# Side-chain changes in a minibinder against an α-L-arabinofuranosidase

A histidine stood out on the helical face of the target, a non-reducing end α-L-arabinofuranosidase from Actinomycetes. Its ring offered both a packing surface and a hydrogen-bonding partner beside a stretch of leucines, valines and isoleucines. A 63-residue minibinder lay across this face with five strands. All complexes described here were modelled, and all outcomes were predicted from them rather than measured.

Target sequence: METLAADAVVEGSLMITLLKHCDRVRSASRAQLVNVIAPIMAEEQGPAWRQTVFYPFAEAAHHAKGTVYVPAIDAPRVHTEAYGDVDAVEAVVTWDEHTREGLLLVVNRDAEAAHTLSVDLSGLSQADAADMRITHAMMLHDDDPHRQNTAEQPDAVVPVPLDANAADGRVSFALPPISWAAVRFSAAPDSL

Starting binder: GLELLESEIFPLSDGSYILLRIYEDKDDDKIYFRISIVNEEKGEETVYILILDKDGNFSFYQE

Modelled complex:
């Protein structure tokens, strides 16, 4: 069984949903959640060349630290005709007020339209908003959502750099149809 | 006691899907994540239960 680029986006959406519910328990650990879920999904999804679904879990395990927030996103909305209005774009943010580092995870589940998104992060910390800068941004997407990694081509679908901008506590970027993205940001001073 | 908080289906390209159901047990202050990987054409279902307790510890088992 082969894992398609679209399946990695679906698994990224699953991770966003799981993270949104981890802030309802007083001392929930997001890394602990990911460390339990990722082996389960890898077992059910099969051999190592299906590692496209692994990228959303790995990002969350390494970087989803601190408090979970559901961000306000200025983005076009879309309908599905079958069931009315649903959000094609979902996102979650984690913010560690001690390290002043954050992670934005977002999916565009629209099969047809790209979306240009603007995410307001200033509510995480008013004091830090002007200093928030992107430290790393990446996207998982293929123009062919049926593209897959195989033993012969194990790196056909891997994360690529995302062209994202930060200003005044807002982060903006475009997501093509059927894509997952991770944007790391920081208000911490650069190290010497 | 279990209250259903969310139910969502995540379709996969091979015709299988992930059914996520999230429950709250207010009596025990726990969150249950029931993750079903279902292939209806083959009549196959594998179910994992992930439990988040009041202290923030996760445990899990397969049904």
């Amino acid at each position: 069984m082969e894992t398609l680029a679209a399946d990695a986006v679906v698994e990224g959406s699953l991770m966003i949903t799981l993270l949104k519910h981890c802030d309802r328990v007083r001392s929930a650990s997001r890394a602990q959640l990911v460390n339990v879920i990722a082996p389960i999904m890898a077992e059910e999804q099969g051999p190592a060349w299906r590692q496209t679904v692994f990228y959303p879990f790995a990002e969350a395990a390494h970087h989803a630290k601190g408090t979970v927030y559901v961000p306000a996103i200025d983005a076009p909305r879309v309908h599905t005709e079958a069931y009315g209005d649903v959000d094609a774009v979902e996102a979650v943010v984690t913010w560690d007020e001690h390290t002043r580092e954050g992670l934005l995870l977002v999916v565009n589940r629209d099969a047809e339209a790209a979306h240009t998104l603007s995410v307001d992060l200033s509510g995480l910390s008013q004091a830090d908003a002007a200093d928030m800068r992107i430290t790393h941004a990446m996207m998982l997407h293929d123009d062919d959502p049926h593209r897959q990694n195989t033993a012969e081509q194990p790196d056909a679908v891997v994360p690529v750099p995302l062209d994202a901008n930060a200003a005044d506590g807002r982060v903006s970027f475009a997501l093509p149809p059927i894509s997952w993205a991770a944007v790391r940001f920081s208000a911490a001073p650069d190290s010497l | 006691g279990l209250e259903l908080l969310e139910s969502e289906i995540f379709p996969l390209s091979d015709g299988s899907y992930i059914l996520l159901r999230i429950y709250e047990d207010k009596d025990d202050d726990k969150i249950y994540f029931r993750i079903s990987i279902v292939n209806e054409e083959k009549g196959e279902e594998t179910v994992y239960i992930l439990i988040l307790d009041k202290d923030g510890n996760f445990s899990f088992y397969q049904e």

Each variant was made from the running best, initially the starting binder, and compared with it.

## L5I, F10M and I35Y

The variant carrying L5I, F10M and I35Y was inferior by the score and was set aside. In the starting binder, Leu5 rested on target Arg24, Phe10 covered target Val10, Ser13 and Leu14, and Ile35 grazed target Ile37 and Met41. The variant could not be placed reliably, so its contacts were unknown. Losing the flat ring at position 10 or crowding position 35 may have contributed.

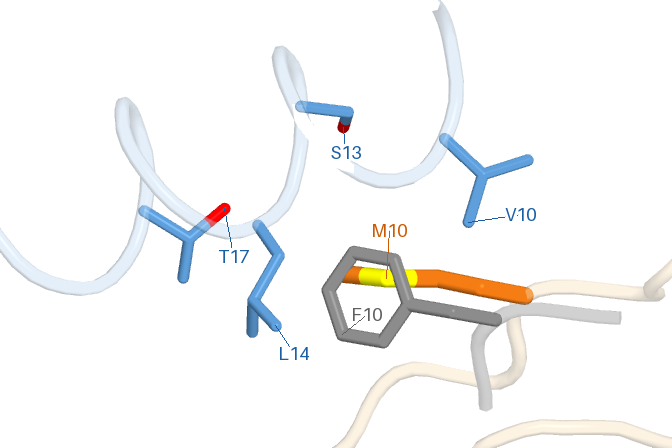
F10M beside target Val10, Ser13, Leu14 and Thr17, with the old side chain in gray, the new one in orange and target residues in blue. Throughout, dashed lines are the polar contacts of just the one model drawn; the text counts only contacts that most of the models share.

## I9Y, S13N and L50F

Combining I9Y, S13N and L50F also gave an inferior score. Binder Ile9 had lacked a steady partner, but Ser13 had touched target Leu4 and hydrogen-bonded to Asp7 through both backbone and side chain. Binder Leu50 had lain against target Val36 and Ile37. No dependable arrangement emerged for the variant, so a poor fit of the larger side chains remained a conjecture.

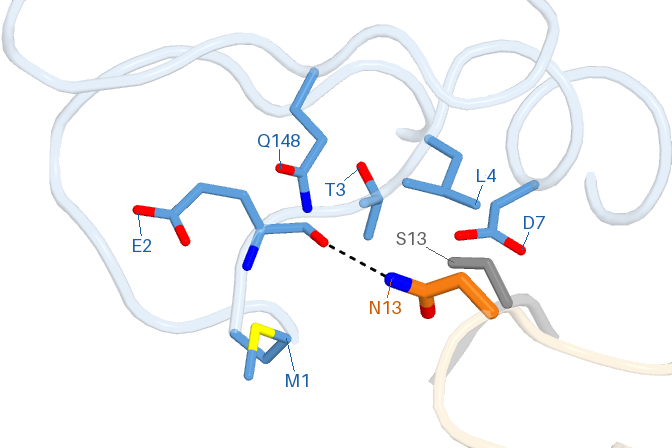
S13N near target Met1, Leu4 and Asp7.

## P11H and L52I

With P11H and L52I, the design was inferior to the starting binder by the score. Binder Pro11 had only brushed target Val10, while Leu52 had met target Val25 and Ala28. The changes removed proline's backbone restraint and moved an aliphatic branch closer to the main chain, but the modelled complex was too uncertain to show which mattered.

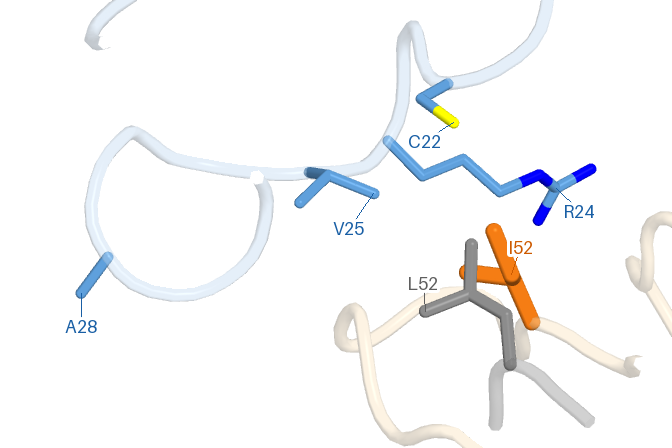
L52I with target Cys22, Arg24, Val25 and Ala28.

## E6D and L12Y

The pair E6D and L12Y proved superior by the score, and this variant became the running best. Binder Asp6 kept the hydrogen bond and packing that glutamate had made with target His21. Where Leu12 had reached only target Asp7, Tyr12 also lay on Val10 and hydrogen-bonded to Glu11. A ring tipped with a hydroxyl plausibly suited this mixed nonpolar and acidic patch, although neither change was tested alone.

Nearby, binder Glu8 and Phe10 gained contact with target Thr17, and Pro11 with target Ala82. In exchange, Glu8 lost its salt bridge to target Arg109, Phe10 left target Val10, and binder Ile18 left target Leu14.

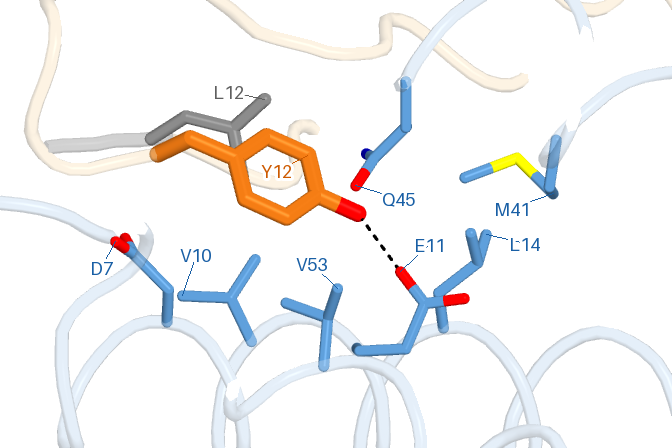
L12Y among target Asp7, Val10, Glu11 and Met41.

## F10S and G56N

F10S with G56N was far inferior by the score. Binder Phe10 had covered target Ser13, Leu14 and Thr17, and Gly56 had made a backbone hydrogen bond to target Ser29. The variant had no trustworthy placement. Serine was probably too small and polar to replace the ring, and asparagine may have disturbed a backbone shape that glycine allowed.

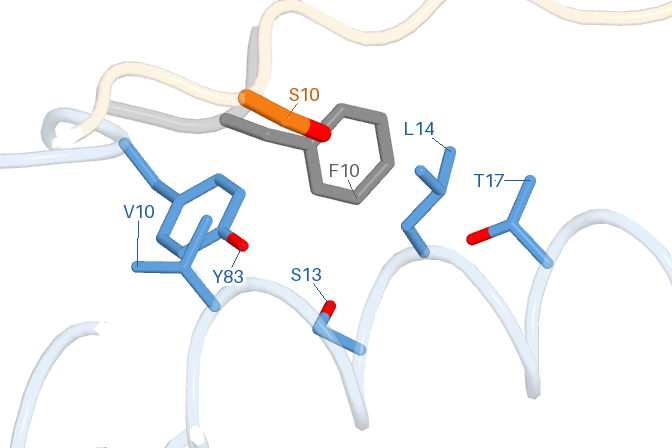
F10S facing target Ser13, Leu14 and Thr17.

## Y12N and L50I

A far inferior score followed Y12N and L50I. Binder Tyr12 had engaged target Asp7, Val10 and Glu11, and Leu50 had sat on target Val36 and Ile37. The new contacts could not be established. Asparagine can form hydrogen bonds but presumably lacked tyrosine's reach and surface, while isoleucine's different branching may have added to the cost.

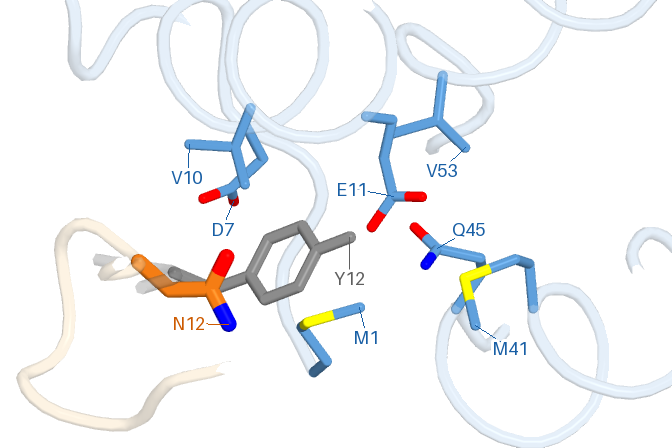
Y12N near target Asp7, Val10, Glu11 and Met41.

## E8D, F10Q and N57S

Together, E8D, F10Q and N57S left the design far inferior by the score. Binder Glu8 had hydrogen-bonded to target Thr17 alongside the Phe10 ring, whereas Asn57 had scarcely met target Gln32. Again the binder's position was unresolved. Methionine, serine and glutamine at position 10 had each accompanied such a result, suggesting a need for the ring, though always in the company of other changes.

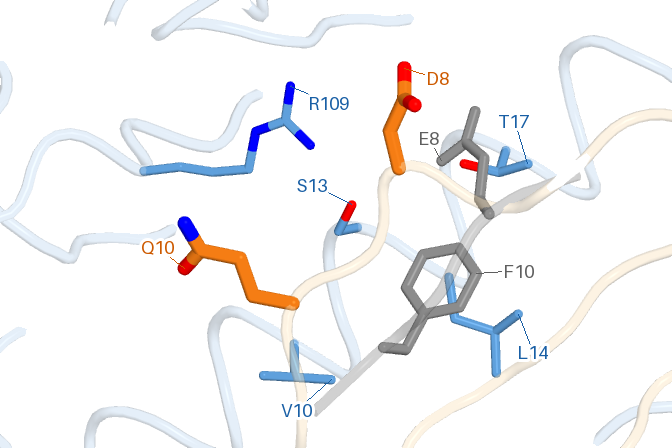
F10Q and E8D with target Ser13, Leu14, Thr17 and Arg109.

## L5R, E44K and F58I

The variant with L5R, E44K and F58I was superior by the score, and all three changes were carried forward. Binder Glu44 had made no steady contact, but Lys44 formed a salt bridge with the target's own Glu44. Binder Leu5 had by then only skimmed target Arg24, and Arg5 instead leaned on His21. Ile58 retained target Ser29, Gln32 and Leu33 while giving up phenylalanine's contacts with Cys22 and Val36.

Salt bridges also appeared from binder Glu8 to target Arg109 and from binder Asp29 to target Arg24. Better charge pairing was therefore a reasonable explanation for the joint gain.

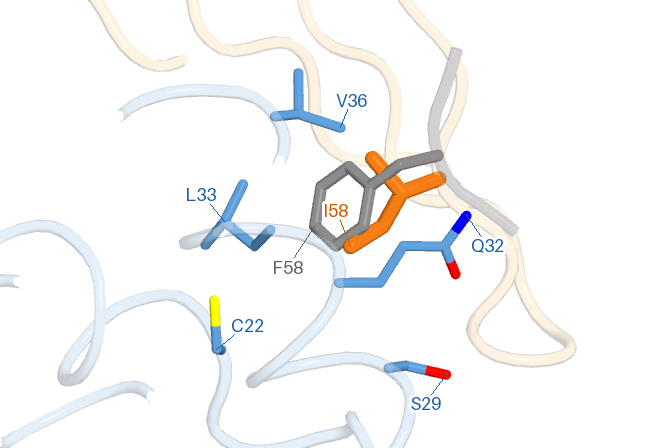
F58I beside target Cys22, Ser29, Gln32, Leu33 and Val36.

## E8Q, I35M and L52V

E8Q, I35M and L52V gave a superior score and a new running best. Binder Met35 extended isoleucine's contact with target Ile37 to Ile40, and Val52 touched target Leu33 as well as the Val25 that leucine had reached. Binder Ser16 gained a hydrogen bond to target Gln45. Gln8, however, lost glutamate's hydrogen bond to target Thr17 and its salt bridge to Arg109. A closer nonpolar fit may have outweighed those polar losses.

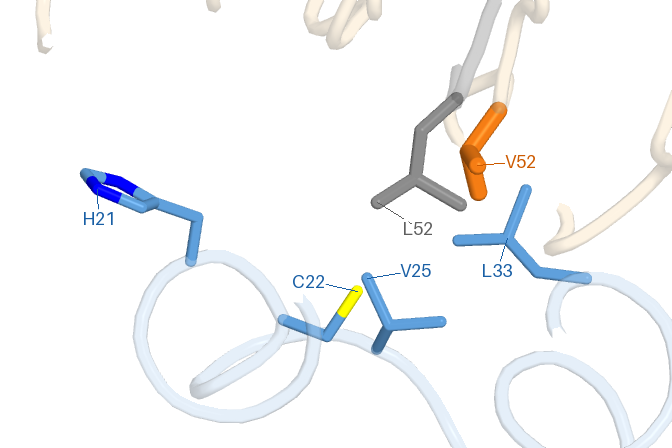
L52V with target His21, Cys22, Val25 and Leu33.

## I9V, G56Y and I58V

Introducing I9V, G56Y and I58V made the design far inferior by the score. Binder position 9 still only grazed target Tyr83. Tyr56 kept the backbone bond to target Ser29 and added packing on Val25 and Arg26, while Val58 touched target Ser29 and Gln32 in addition to Leu33. These local gains did not explain the result. More distant losses, including binder Tyr12 from target Met41 and binder Met35 from target Ile40, hinted that the sheet sat less well.

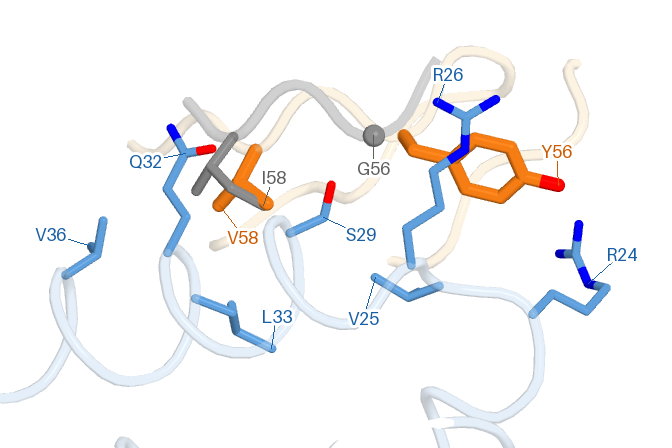
I58V and G56Y near target Val25, Arg26, Ser29, Gln32 and Leu33.

## I31F, M35Q and I37L

The combination of I31F, M35Q and I37L was far inferior by the score. Binder Ile31 had lightly touched target His21 and Val25, whereas Phe31 lay on Arg24. Gln35 kept target Ile37 but lost Ile40, and binder residue 37 moved from target Glu44 to Ile40. The whole binder shifted, and its Lys44 salt bridge disappeared. A polar amide may have suited the two target isoleucines less than methionine did, but the shift obscured individual effects.

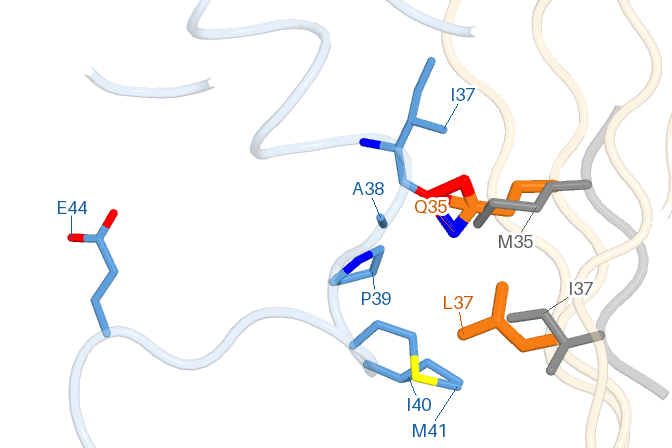
M35Q and I37L opposite target Ile37, Ile40, Met41 and Glu44.

## R5L, V52L and I58G

Two reversions, R5L and V52L, together with I58G produced a far inferior score. In the running best, binder Arg5 formed a salt bridge with target Asp23, and Leu5 found no replacement partner. Leu52 lost valine's packing on target Val25 and Leu33, and Gly58 lost isoleucine's contact with Leu33, leaving only glancing contacts at both positions. Uncovering this nonpolar patch and removing a charge pair were both likely costs.

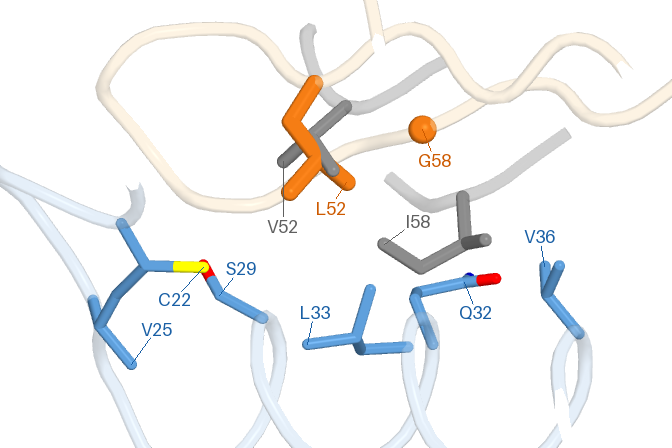
V52L and I58G with target Cys22, Val25, Gln32 and Leu33.

## R5E, K42Y and K44L

R5E, K42Y and K44L yielded a variant far inferior by the score. Binder position 42 had no lasting contact before or after. Glu5 and Leu44 lost the salt bridges to target Asp23 and Glu44, respectively, and binder Thr46 lost its hydrogen bond to that same glutamate. This was consistent with a preference for positive side chains opposite the two acids.

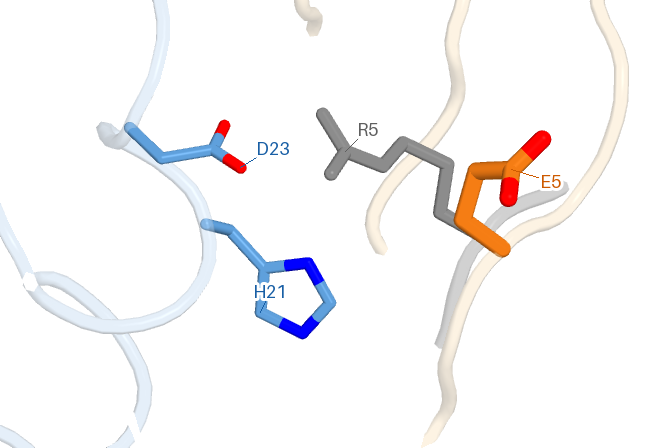
R5E beside target His21 and Asp23.

## E24P, L50F and V52K

The design bearing E24P, L50F and V52K was far inferior to the running best by the score. Binder Phe50 kept leucine's contacts with target Leu33, Val36 and Ile37 and added Ile40, which binder Met35 lost. Lys52 touched target Cys22 in place of Val25 and Leu33, bringing a charge to a largely nonpolar patch. Binder position 24 remained without a steady partner, although proline could have disrupted its strand. Any of these might have been responsible.

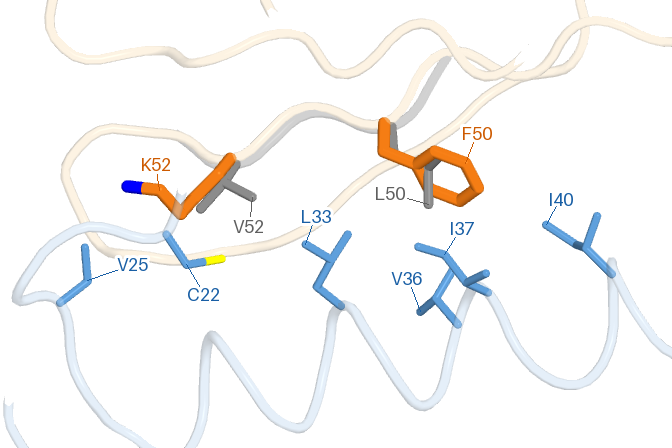
L50F and V52K among target Cys22, Val25, Leu33, Val36, Ile37 and Ile40.

## L20I and F33H

After L20I and F33H, the score was far inferior. Binder Ile20 settled on target Leu14 and Leu18, which leucine had only brushed. Phe33, however, had spanned target Leu18, His21, Cys22 and Leu33, and His33 retained only His21. The smaller, more polar ring seemed the likelier cause, although the two changes were not separated.

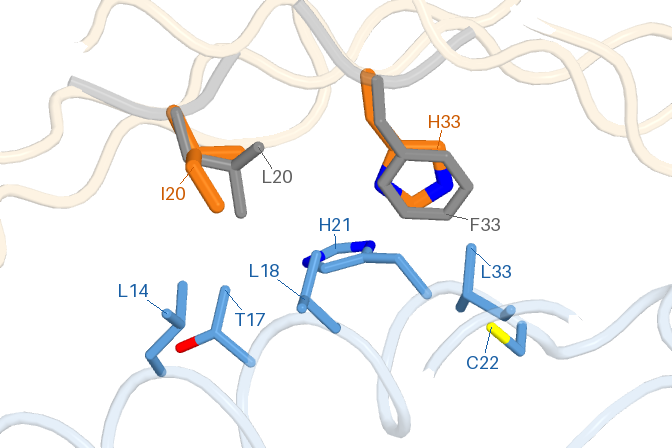
F33H and L20I with target Leu14, Leu18, His21, Cys22 and Leu33.

## Y12A, D29N and M35V

Y12A, D29N and M35V together were far inferior by the score. Binder Tyr12 had lain on target Asp7, Val10 and Met41 and hydrogen-bonded to Glu11, whereas Ala12 hardly reached Asp7. Val35 lost methionine's contacts with target Ile37 and Ile40. Binder Asn29 gained a hydrogen bond to target Arg24 where aspartate had no steady contact, apparently too little to offset the two shortened side chains.

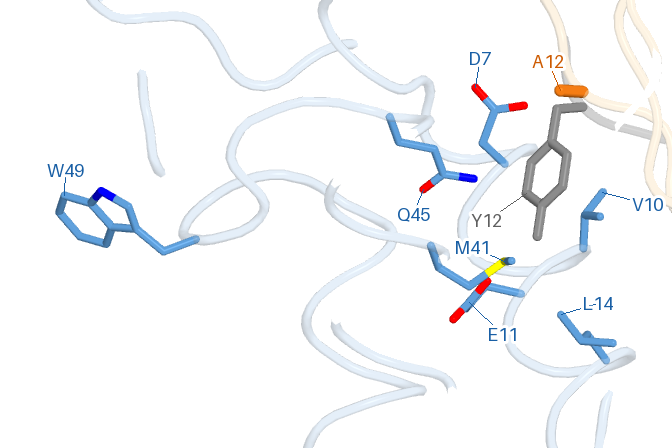
Y12A near target Asp7, Val10, Glu11 and Met41.

## The design with L5R, E6D, E8Q, L12Y, I35M, E44K, L52V and F58I

The best design overall carried these eight changes. It was far superior to the starting binder by the score, and its interface was predicted with confidence.

Final binder: GLELRDSQIFPYSDGSYILLRIYEDKDDDKIYFRMSIVNEEKGKETVYILIVDKDGNISFYQE

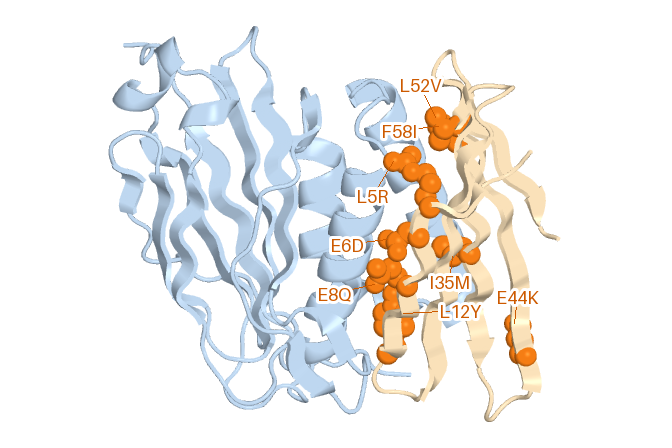
The whole final complex, with the target in pale blue, the binder in pale orange and side chains that differ from the start as orange spheres.

The predictions favored a binder with aromatic side chains along the target stretch from Asp7 to His21: Phe10 over target Ser13, Leu14 and Thr17, Tyr12 reaching target Glu11, and Phe33 against target Leu18 and His21. Beside these, they favored medium-sized nonpolar residues, with Met35 on target Ile37 and Ile40, and Leu50, Val52 and Ile58 around target Leu33. Binder Tyr48 and Phe60 also covered target Ile40 but were never varied.

At the rim, the favored design paired binder Arg5 and Lys44 with target Asp23 and Glu44, and hydrogen-bonded binder Asp6 and Ser13 to target His21 and Asp7. Because changes always came in groups, each positional preference remained an inference. With that limit, the predictions argued against replacing the rings at binder positions 10, 12 and 33 with smaller or more polar groups, putting polar residues at 35 or 52, shortening 35 or 58, enlarging Leu50 or Gly56, and removing the positive charges that faced the target's acids.